Scientist: How does a nanobody grip a site where backbone hydrogen-bonding groups and hydrophobic side chains lie among charges of both signs? That is the problem posed by this bacterial Hsp20 family protein.

The target sequence is: MRRDRFYFMFEGWPISGEDEAYPLVDLLLTHQEVCLLAEVPGVPRQALDVKIDENHVEIRGRRCEPEFFAKATHFYKLESFYGFFERRIALPVEVEPRDVKVNLCDGVLHIRIPRRRHKVVEIPVK

The starting nanobody is: QVQLVESGGGLVQAGGSLRLSCAASGITDSTTRLGWYRQAPGKERELVAGIVVGFNVFYYADSVKGRFTISRDNAKNTVYLQMNSLKPEDTAVYYCAAVEDGRGPKIYWGQGTQVTVSS

Folding the sequences together gives this model.
Amino acid sequence: MRRDRFYFMFEGWPISGEDEAYPLVDLLLTHQEVCLLAEVPGVPRQALDVKIDENHVEIRGRRCEPEFFAKATHFYKLESFYGFFERRIALPVEVEPRDVKVNLCDGVLHIRIPRRRHKVVEIPVK
Amino acid sequence: QVQLVESGGGLVQAGGSLRLSCAASGITDSTTRLGWYRQAPGKERELVAGIVVGFNVFYYADSVKGRFTISRDNAKNTVYLQMNSLKPEDTAVYYCAAVEDGRGPKIYWGQGTQVTVSS
Repeated sequence: MRRDRFYFMFEGWPISGEDEAYPLVDLLLTHQEVCLLAEVPGVPRQALDVKIDENHVEIRGRRCEPEFFAKATHFYKLESFYGFFERRIALPVEVEPRDVKVNLCDGVLHIRIPRRRHKVVEIPVK
Repeated sequence: QVQLVESGGGLVQAGGSLRLSCAASGITDSTTRLGWYRQAPGKERELVAGIVVGFNVFYYADSVKGRFTISRDNAKNTVYLQMNSLKPEDTAVYYCAAVEDGRGPKIYWGQGTQVTVSS
């Protein structure tokens, strides 16, 4: 039995599986920072909205179809994502959101956030 | 020279809403962040929310996430803080801030606007 990968809105089930996530994200930790890399090809910086708090990063945006899609008579391969996306990523450690550094280069969004330092508490010892 | 003028503070009941505005002038290419901080009596000034200039990147203190929203009107050089579901612990003087990069970050502060949330 084959699964259809296409979804029609009036039929009420999704086109793609629930385990797909967009944008693709790499999340890593250094001694000093949490680093998040999101693959957002074709998305200009004005179309990306990012919300950051001490424990989460939320990435929202829209990747628009190329204008020439409207002139197509046939589609032979449609593998790229177009449309609205939203992804919420839990961070492995608490961060300092105000010190975030952001760059968008070659369709990859780079977010680097320093880790929050915890105060060292000395316990009296005899 | 960056100059920041806050408005919109006042007295509000718990559960209510306020919208703070910050009119910014003198913003330069060196200005990297705009945002809101607050200081309650006897406490240190703390982050509320901020914007990374040049991106739609917004950051929040955990204490206000989901309740407060920072936004910017680039045409008017105005930064807003929408505060919903206000609690008595949100009572503080709220300051607009601009951060400029250089040989060490420099922070410009507004005069502050009082927000008081009654029980």

Colleague: Every structure and outcome here comes from computation, not from measurement. Numbering runs sequentially along each chain, without an antibody scheme. Initially, binder Asn56, Phe58 and Tyr60 pair their backbones with the target strand carrying Val50 and Ile52. Each trial modifies the running best.

Scientist: Does isoleucine in place of Phe55, in the binder's CDR2 loop, improve binding?

Colleague: No, the prediction is a regression. Phenylalanine rests against target Arg45, Val102 and Asn103, while the variant has no reliable placement. A smaller, branched side chain may cover that surface poorly.

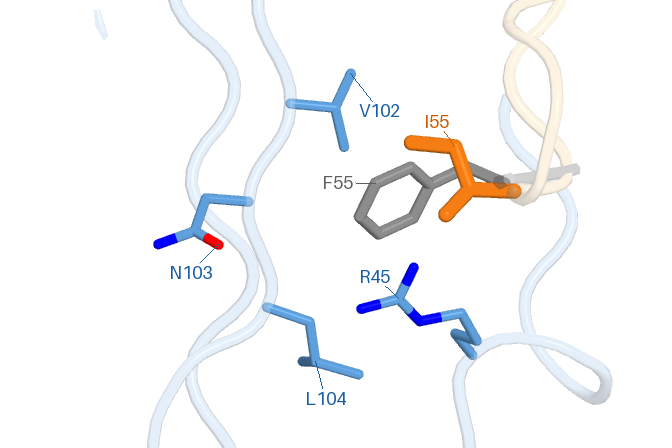
Isoleucine in place of Phe55, overlaid on the earlier pose near target Arg45, Val102 and Asn103, with the old side chain gray, the new orange and the target blue. Each close-up shows one of several predicted models, with close polar atoms joined by dashes; only those that persist from model to model count as bonds in the text.

Scientist: Gain, loss or no change from glutamine in place of Phe55 with isoleucine in place of Asn56?

Colleague: A predicted loss, with uncertain geometry. The binder gives up both its ring and the asparagine side chain that hydrogen-bonds to target Asp49 and the Gln46 backbone. Either replacement could be responsible.

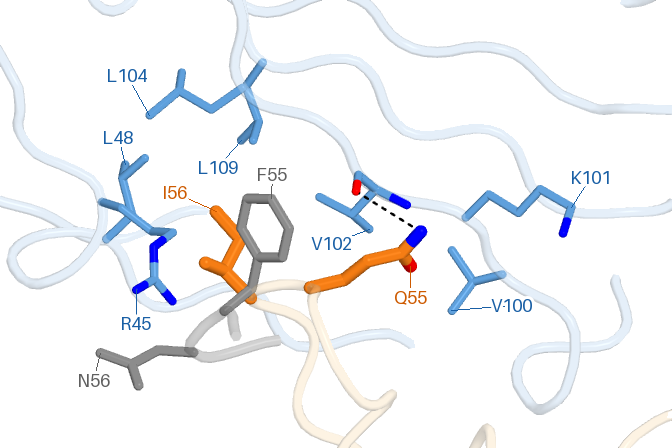
Glutamine in place of Phe55 and isoleucine in place of Asn56, with target Arg45, Leu48 and Val102.

Scientist: Tell me whether phenylalanine in place of Val57, in CDR2, gains or loses affinity.

Colleague: It loses predicted affinity. Valine nestles against target Val50 and Val102. A ring may be too bulky there, though the variant's position is too uncertain to show that.

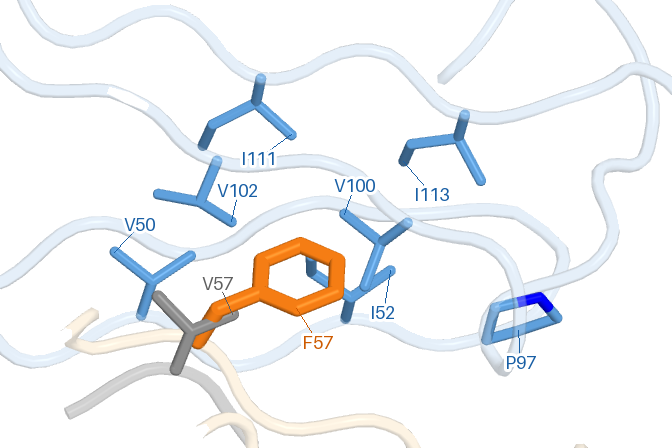
Phenylalanine in place of Val57, overlaid on the earlier pose near target Val50, Ile52 and Val102.

Scientist: Does leucine in place of Phe58, also in CDR2, make the binder stick better?

Colleague: No, modelled binding is worse, and no dependable arrangement emerges. Phe58 bonds to target Val50 and Ile52 through its backbone, so the contacts don't explain a side-chain preference.

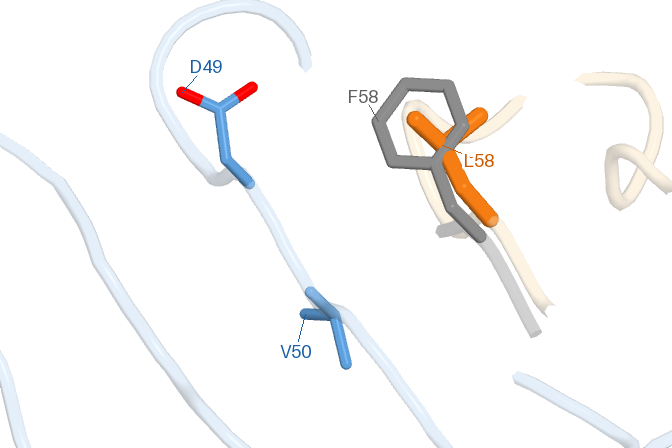
Leucine in place of Phe58, with target Asp49 and Val50.

Scientist: With glutamate in place of Tyr59, in CDR2, is the binder stronger or weaker?

Colleague: Weaker in the prediction, with no settled placement. Tyrosine lies against target Ile52, Pro97, Arg98 and Val100. That largely nonpolar patch probably suits a ring better than a charge that must shed water.

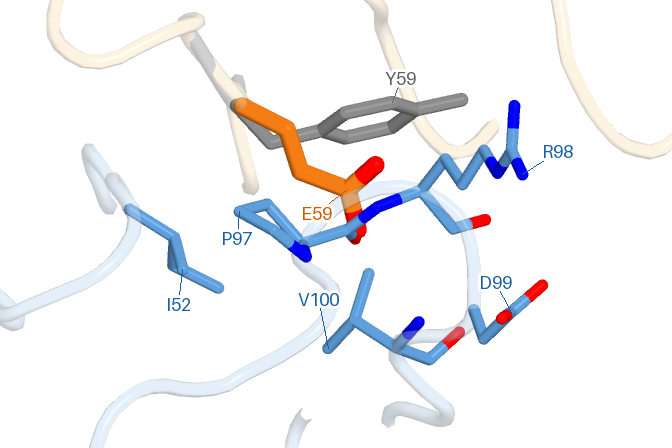
Glutamate in place of Tyr59, overlaid on the earlier pose near target Ile52, Pro97 and Arg98.

Scientist: Is tryptophan in place of Gly54, in CDR2, an improvement?

Colleague: No, a computed regression, and the fit becomes uncertain. Glycine's backbone hydrogen-bonds to target Arg45. A large side chain may crowd that spot or alter the loop's shape.

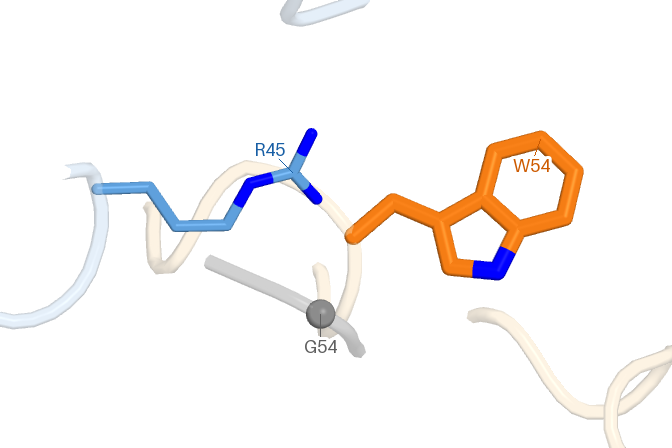
Tryptophan in place of Gly54, overlaid on the earlier pose near target Arg45.

Scientist: Gain, loss or no change from lysine in place of Tyr59?

Colleague: A predicted loss, without a trustworthy complex. Both charges now fare worse than tyrosine, suggesting that its ring against target Ile52 and Pro97 is what they lack.

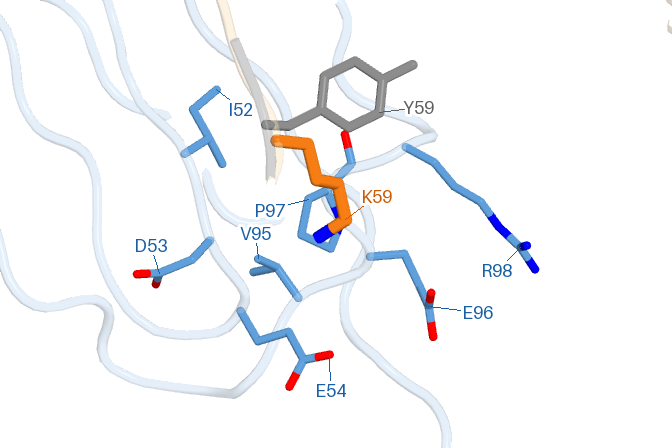
Lysine in place of Tyr59, overlaid on the earlier pose near target Ile52, Asp53 and Pro97.

Scientist: Does tyrosine in place of Asn56 gain or lose affinity?

Colleague: It loses modelled affinity and cannot be placed reliably. Tyrosine probably cannot reproduce the compact amide's hydrogen bonds to target Gln46 and Asp49. The starting design remains the running best.

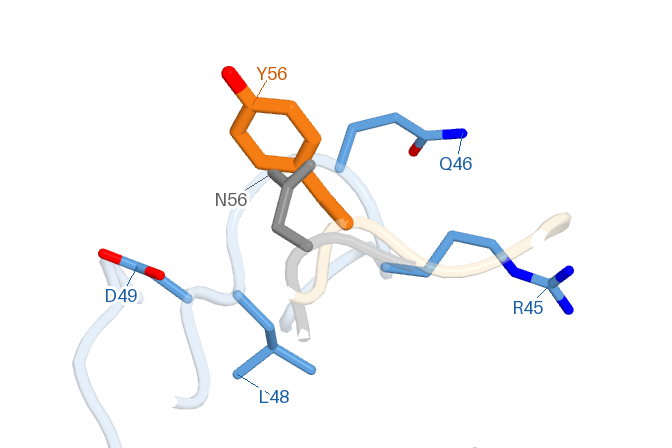
Tyrosine in place of Asn56, with target Gln46, Leu48 and Asp49.

Scientist: Does tryptophan in place of Phe55, with threonine in place of Ile107 in CDR3, make it stick better?

Colleague: Yes, predicted binding improves greatly. Tryptophan keeps the contacts with target Arg45, Val102 and Asn103 and also reaches Leu104. Binder position 107 has no persistent contact before or after. The broader ring is a plausible cause, but this trial cannot separate the replacements. Both carry forward.

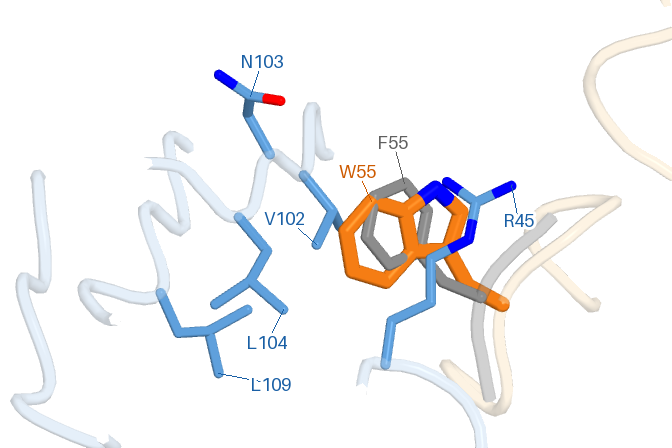
Tryptophan in place of Phe55, with target Arg45, Val102, Asn103 and Leu104.

Scientist: Would arginine in place of Asn56 give a stronger or weaker binder?

Colleague: Stronger, as modelled, and it joins the running best. Arginine keeps the backbone pairing with target Val50 and trades the hydrogen bonds to Gln46 and Asp49 for a salt bridge with Asp49. Complementing that charge, which neither isoleucine nor tyrosine can do, probably outweighs the loss.

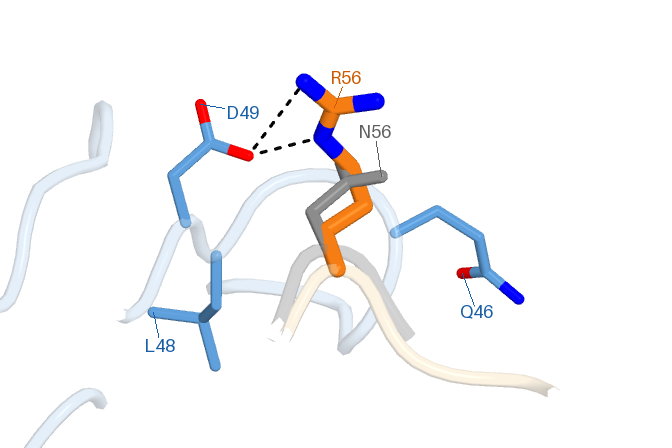
Arginine in place of Asn56, with target Gln46, Leu48 and Asp49.

Scientist: Does asparagine in place of Thr32, in CDR1, represent an improvement?

Colleague: No, a large predicted regression, so threonine stays. Neither residue consistently touches the target, leaving the result unexplained by contacts. An effect on loop shape is possible.

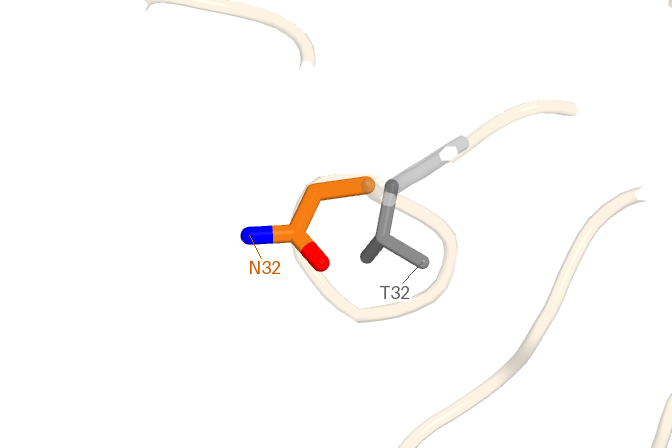
Asparagine in place of Thr32, with no target residue close enough to draw.

Scientist: Gain, loss or no change from phenylalanine in place of Arg33, also in CDR1?

Colleague: A computed gain, and it carries forward. Arginine's hydrogen bonds to the backbone of target Arg98 and Val100 give way to a ring lying against Pro97 and Arg98. Target Arg98 also changes partners, leaving binder Leu47 and Tyr59 to hydrogen-bond with Tyr37 and touch Val99. Binder Tyr59 meanwhile gains contact with target Asp53. The benefit may come from this repacking, or from removing a positive charge beside the target's arginine.

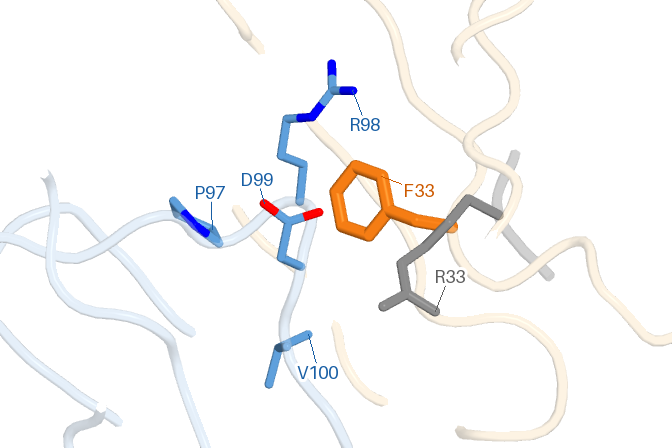
Phenylalanine in place of Arg33, with target Pro97, Arg98, Asp99 and Val100.

Scientist: Tell me whether asparagine in place of Pro105, in CDR3, gains or loses affinity.

Colleague: Neither; predicted affinity is about the same. That fits a position where neither residue makes lasting target contact. The running best keeps proline.

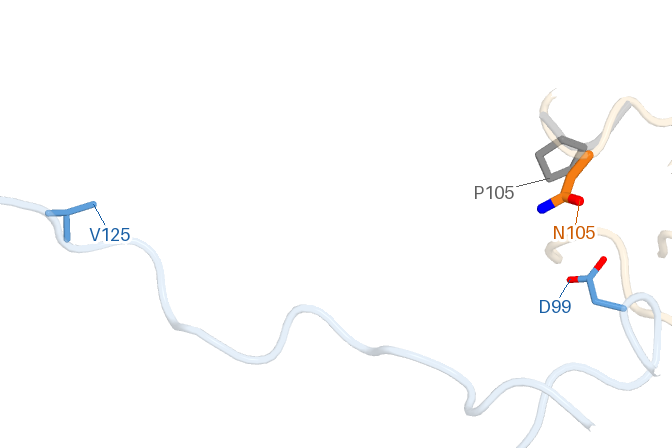
Asparagine in place of Pro105, with target Asp99 and Val125.

Scientist: Does phenylalanine in place of Trp55, with arginine in place of Tyr59, make it stick better?

Colleague: No, expected binding is far worse, and the arrangement is unresolved. This removes the tryptophan that reaches target Leu104 and the tyrosine against Ile52, Asp53 and Pro97. Earlier trials suggest both could matter, but their shares are unknown.

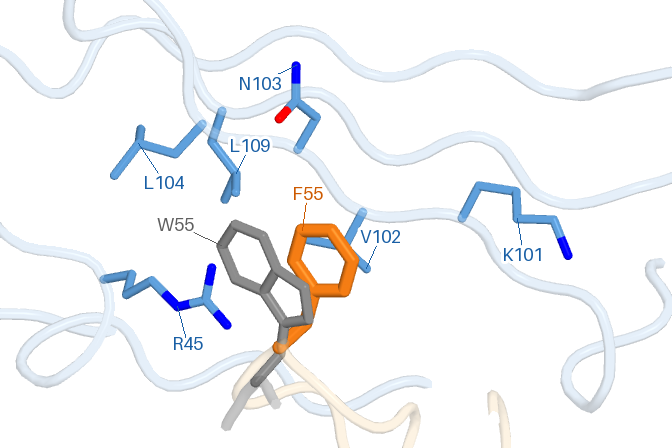
Phenylalanine in place of Trp55, overlaid on the earlier pose near target Arg45, Val102 and Leu104.

Scientist: Stronger or weaker with isoleucine in place of Trp55 alone?

Colleague: Much weaker by prediction, with no convincing placement. This isolates position 55. Hydrophobicity alone seems insufficient, and a broad, flat ring probably spans target Arg45 and Val102 through Leu104 better. Tryptophan stays.

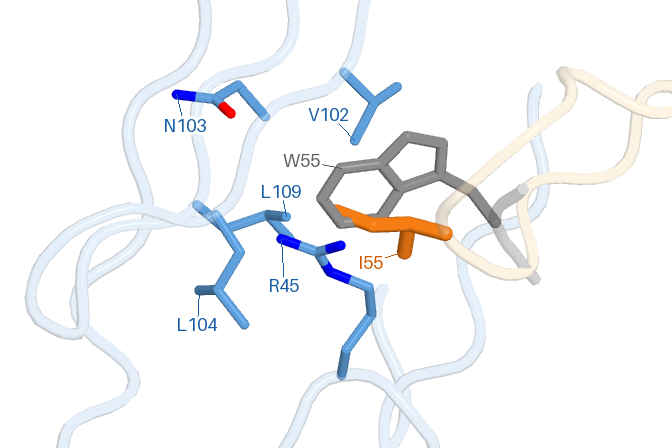
Isoleucine in place of Trp55, with target Arg45, Val102, Asn103 and Leu104.

Scientist: Is aspartate in place of both Phe33 and Tyr59 an improvement?

Colleague: No, a large computed regression, leaving the new contacts unknown. Both rings touch target Pro97, and short carboxylates probably cover it poorly. Aspartate at binder position 59 might also repel target Asp53. Neither replacement can be blamed alone, and neither is kept.

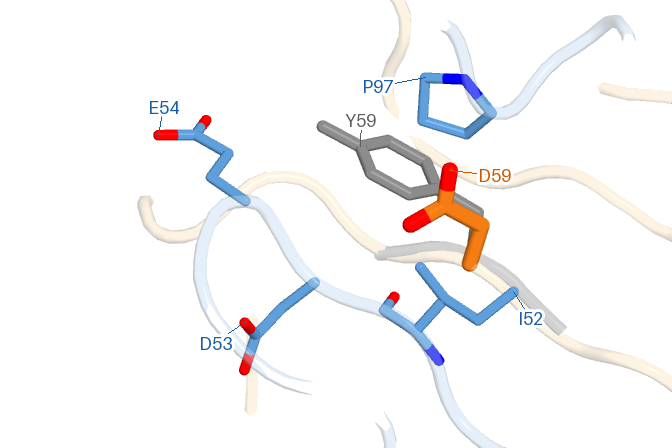
Aspartate in place of Tyr59, overlaid on the earlier pose near target Ile52, Asp53, Glu54 and Pro97.

Scientist: Gain, loss or no change from isoleucine in place of Phe58?

Colleague: A predicted loss, so phenylalanine stays. The backbone bonds to target Val50 and Ile52 survive, binder Arg56 gains a hydrogen bond to the target's Gln46 backbone, and binder Val57 reaches target Ile52. These contacts don't explain the decline. Since leucine also fares worse, the ring may support the binder's own structure.

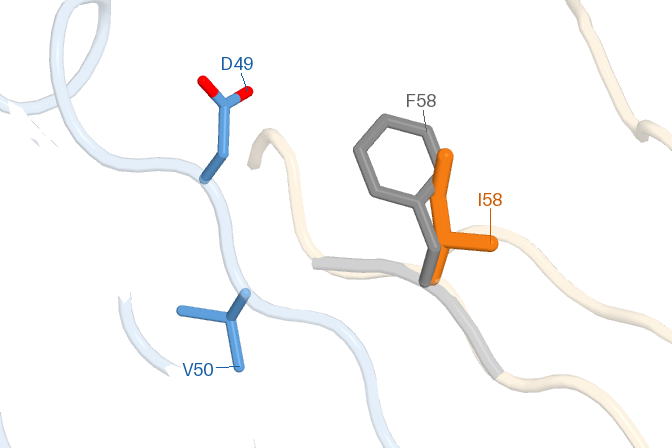
Isoleucine in place of Phe58, with target Asp49 and Val50.

Scientist: Which design is best overall?

Colleague: The one with phenylalanine in place of Arg33, tryptophan in place of Phe55, arginine in place of Asn56 and threonine in place of Ile107. Its predicted binding is far better than the starting design's, and its interface is modelled with confidence.

Its sequence is: QVQLVESGGGLVQAGGSLRLSCAASGITDSTTFLGWYRQAPGKERELVAGIVVGWRVFYYADSVKGRFTISRDNAKNTVYLQMNSLKPEDTAVYYCAAVEDGRGPKTYWGQGTQVTVSS

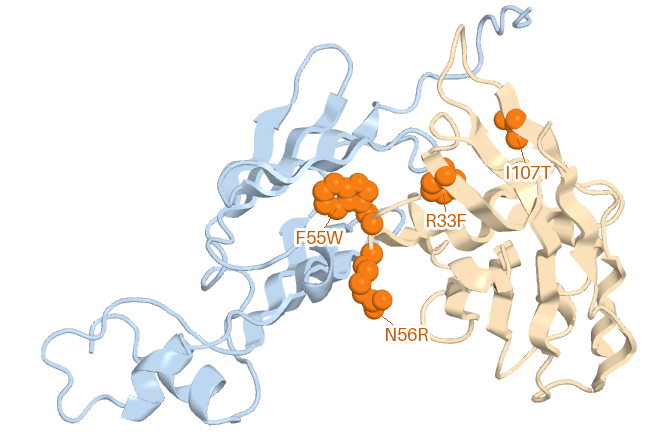
The whole final complex, with the target pale blue, the binder pale orange and side chains that differ from the start as orange spheres.

Scientist: What does this target want from a binder?

Colleague: The predictions favor backbone pairing from binder positions 56, 58 and 60 to target Val50 and Ile52, surrounded by aromatic side chains. Binder Trp55 covers target Arg45 and Val102 through Leu104, while binder Phe33 and Tyr59 meet around target Pro97. They also favor arginine at binder position 56 facing target Asp49, compact valine at 57, glycine at 54 and phenylalanine at 58.

Around that core, the final model has binder Tyr37 and Thr107 hydrogen-bonding to target Arg98, and binder Lys65 and Asp101 forming salt bridges with target Asp53 and Lys101, respectively. No trial isolates what those contacts contribute.

In the binder, the predictions argue against charge at 59, bulky rings at 54, 56 or 57, and branched aliphatic side chains at 55 or 58. They also favor keeping Thr32, where asparagine is costly even without a steady target contact.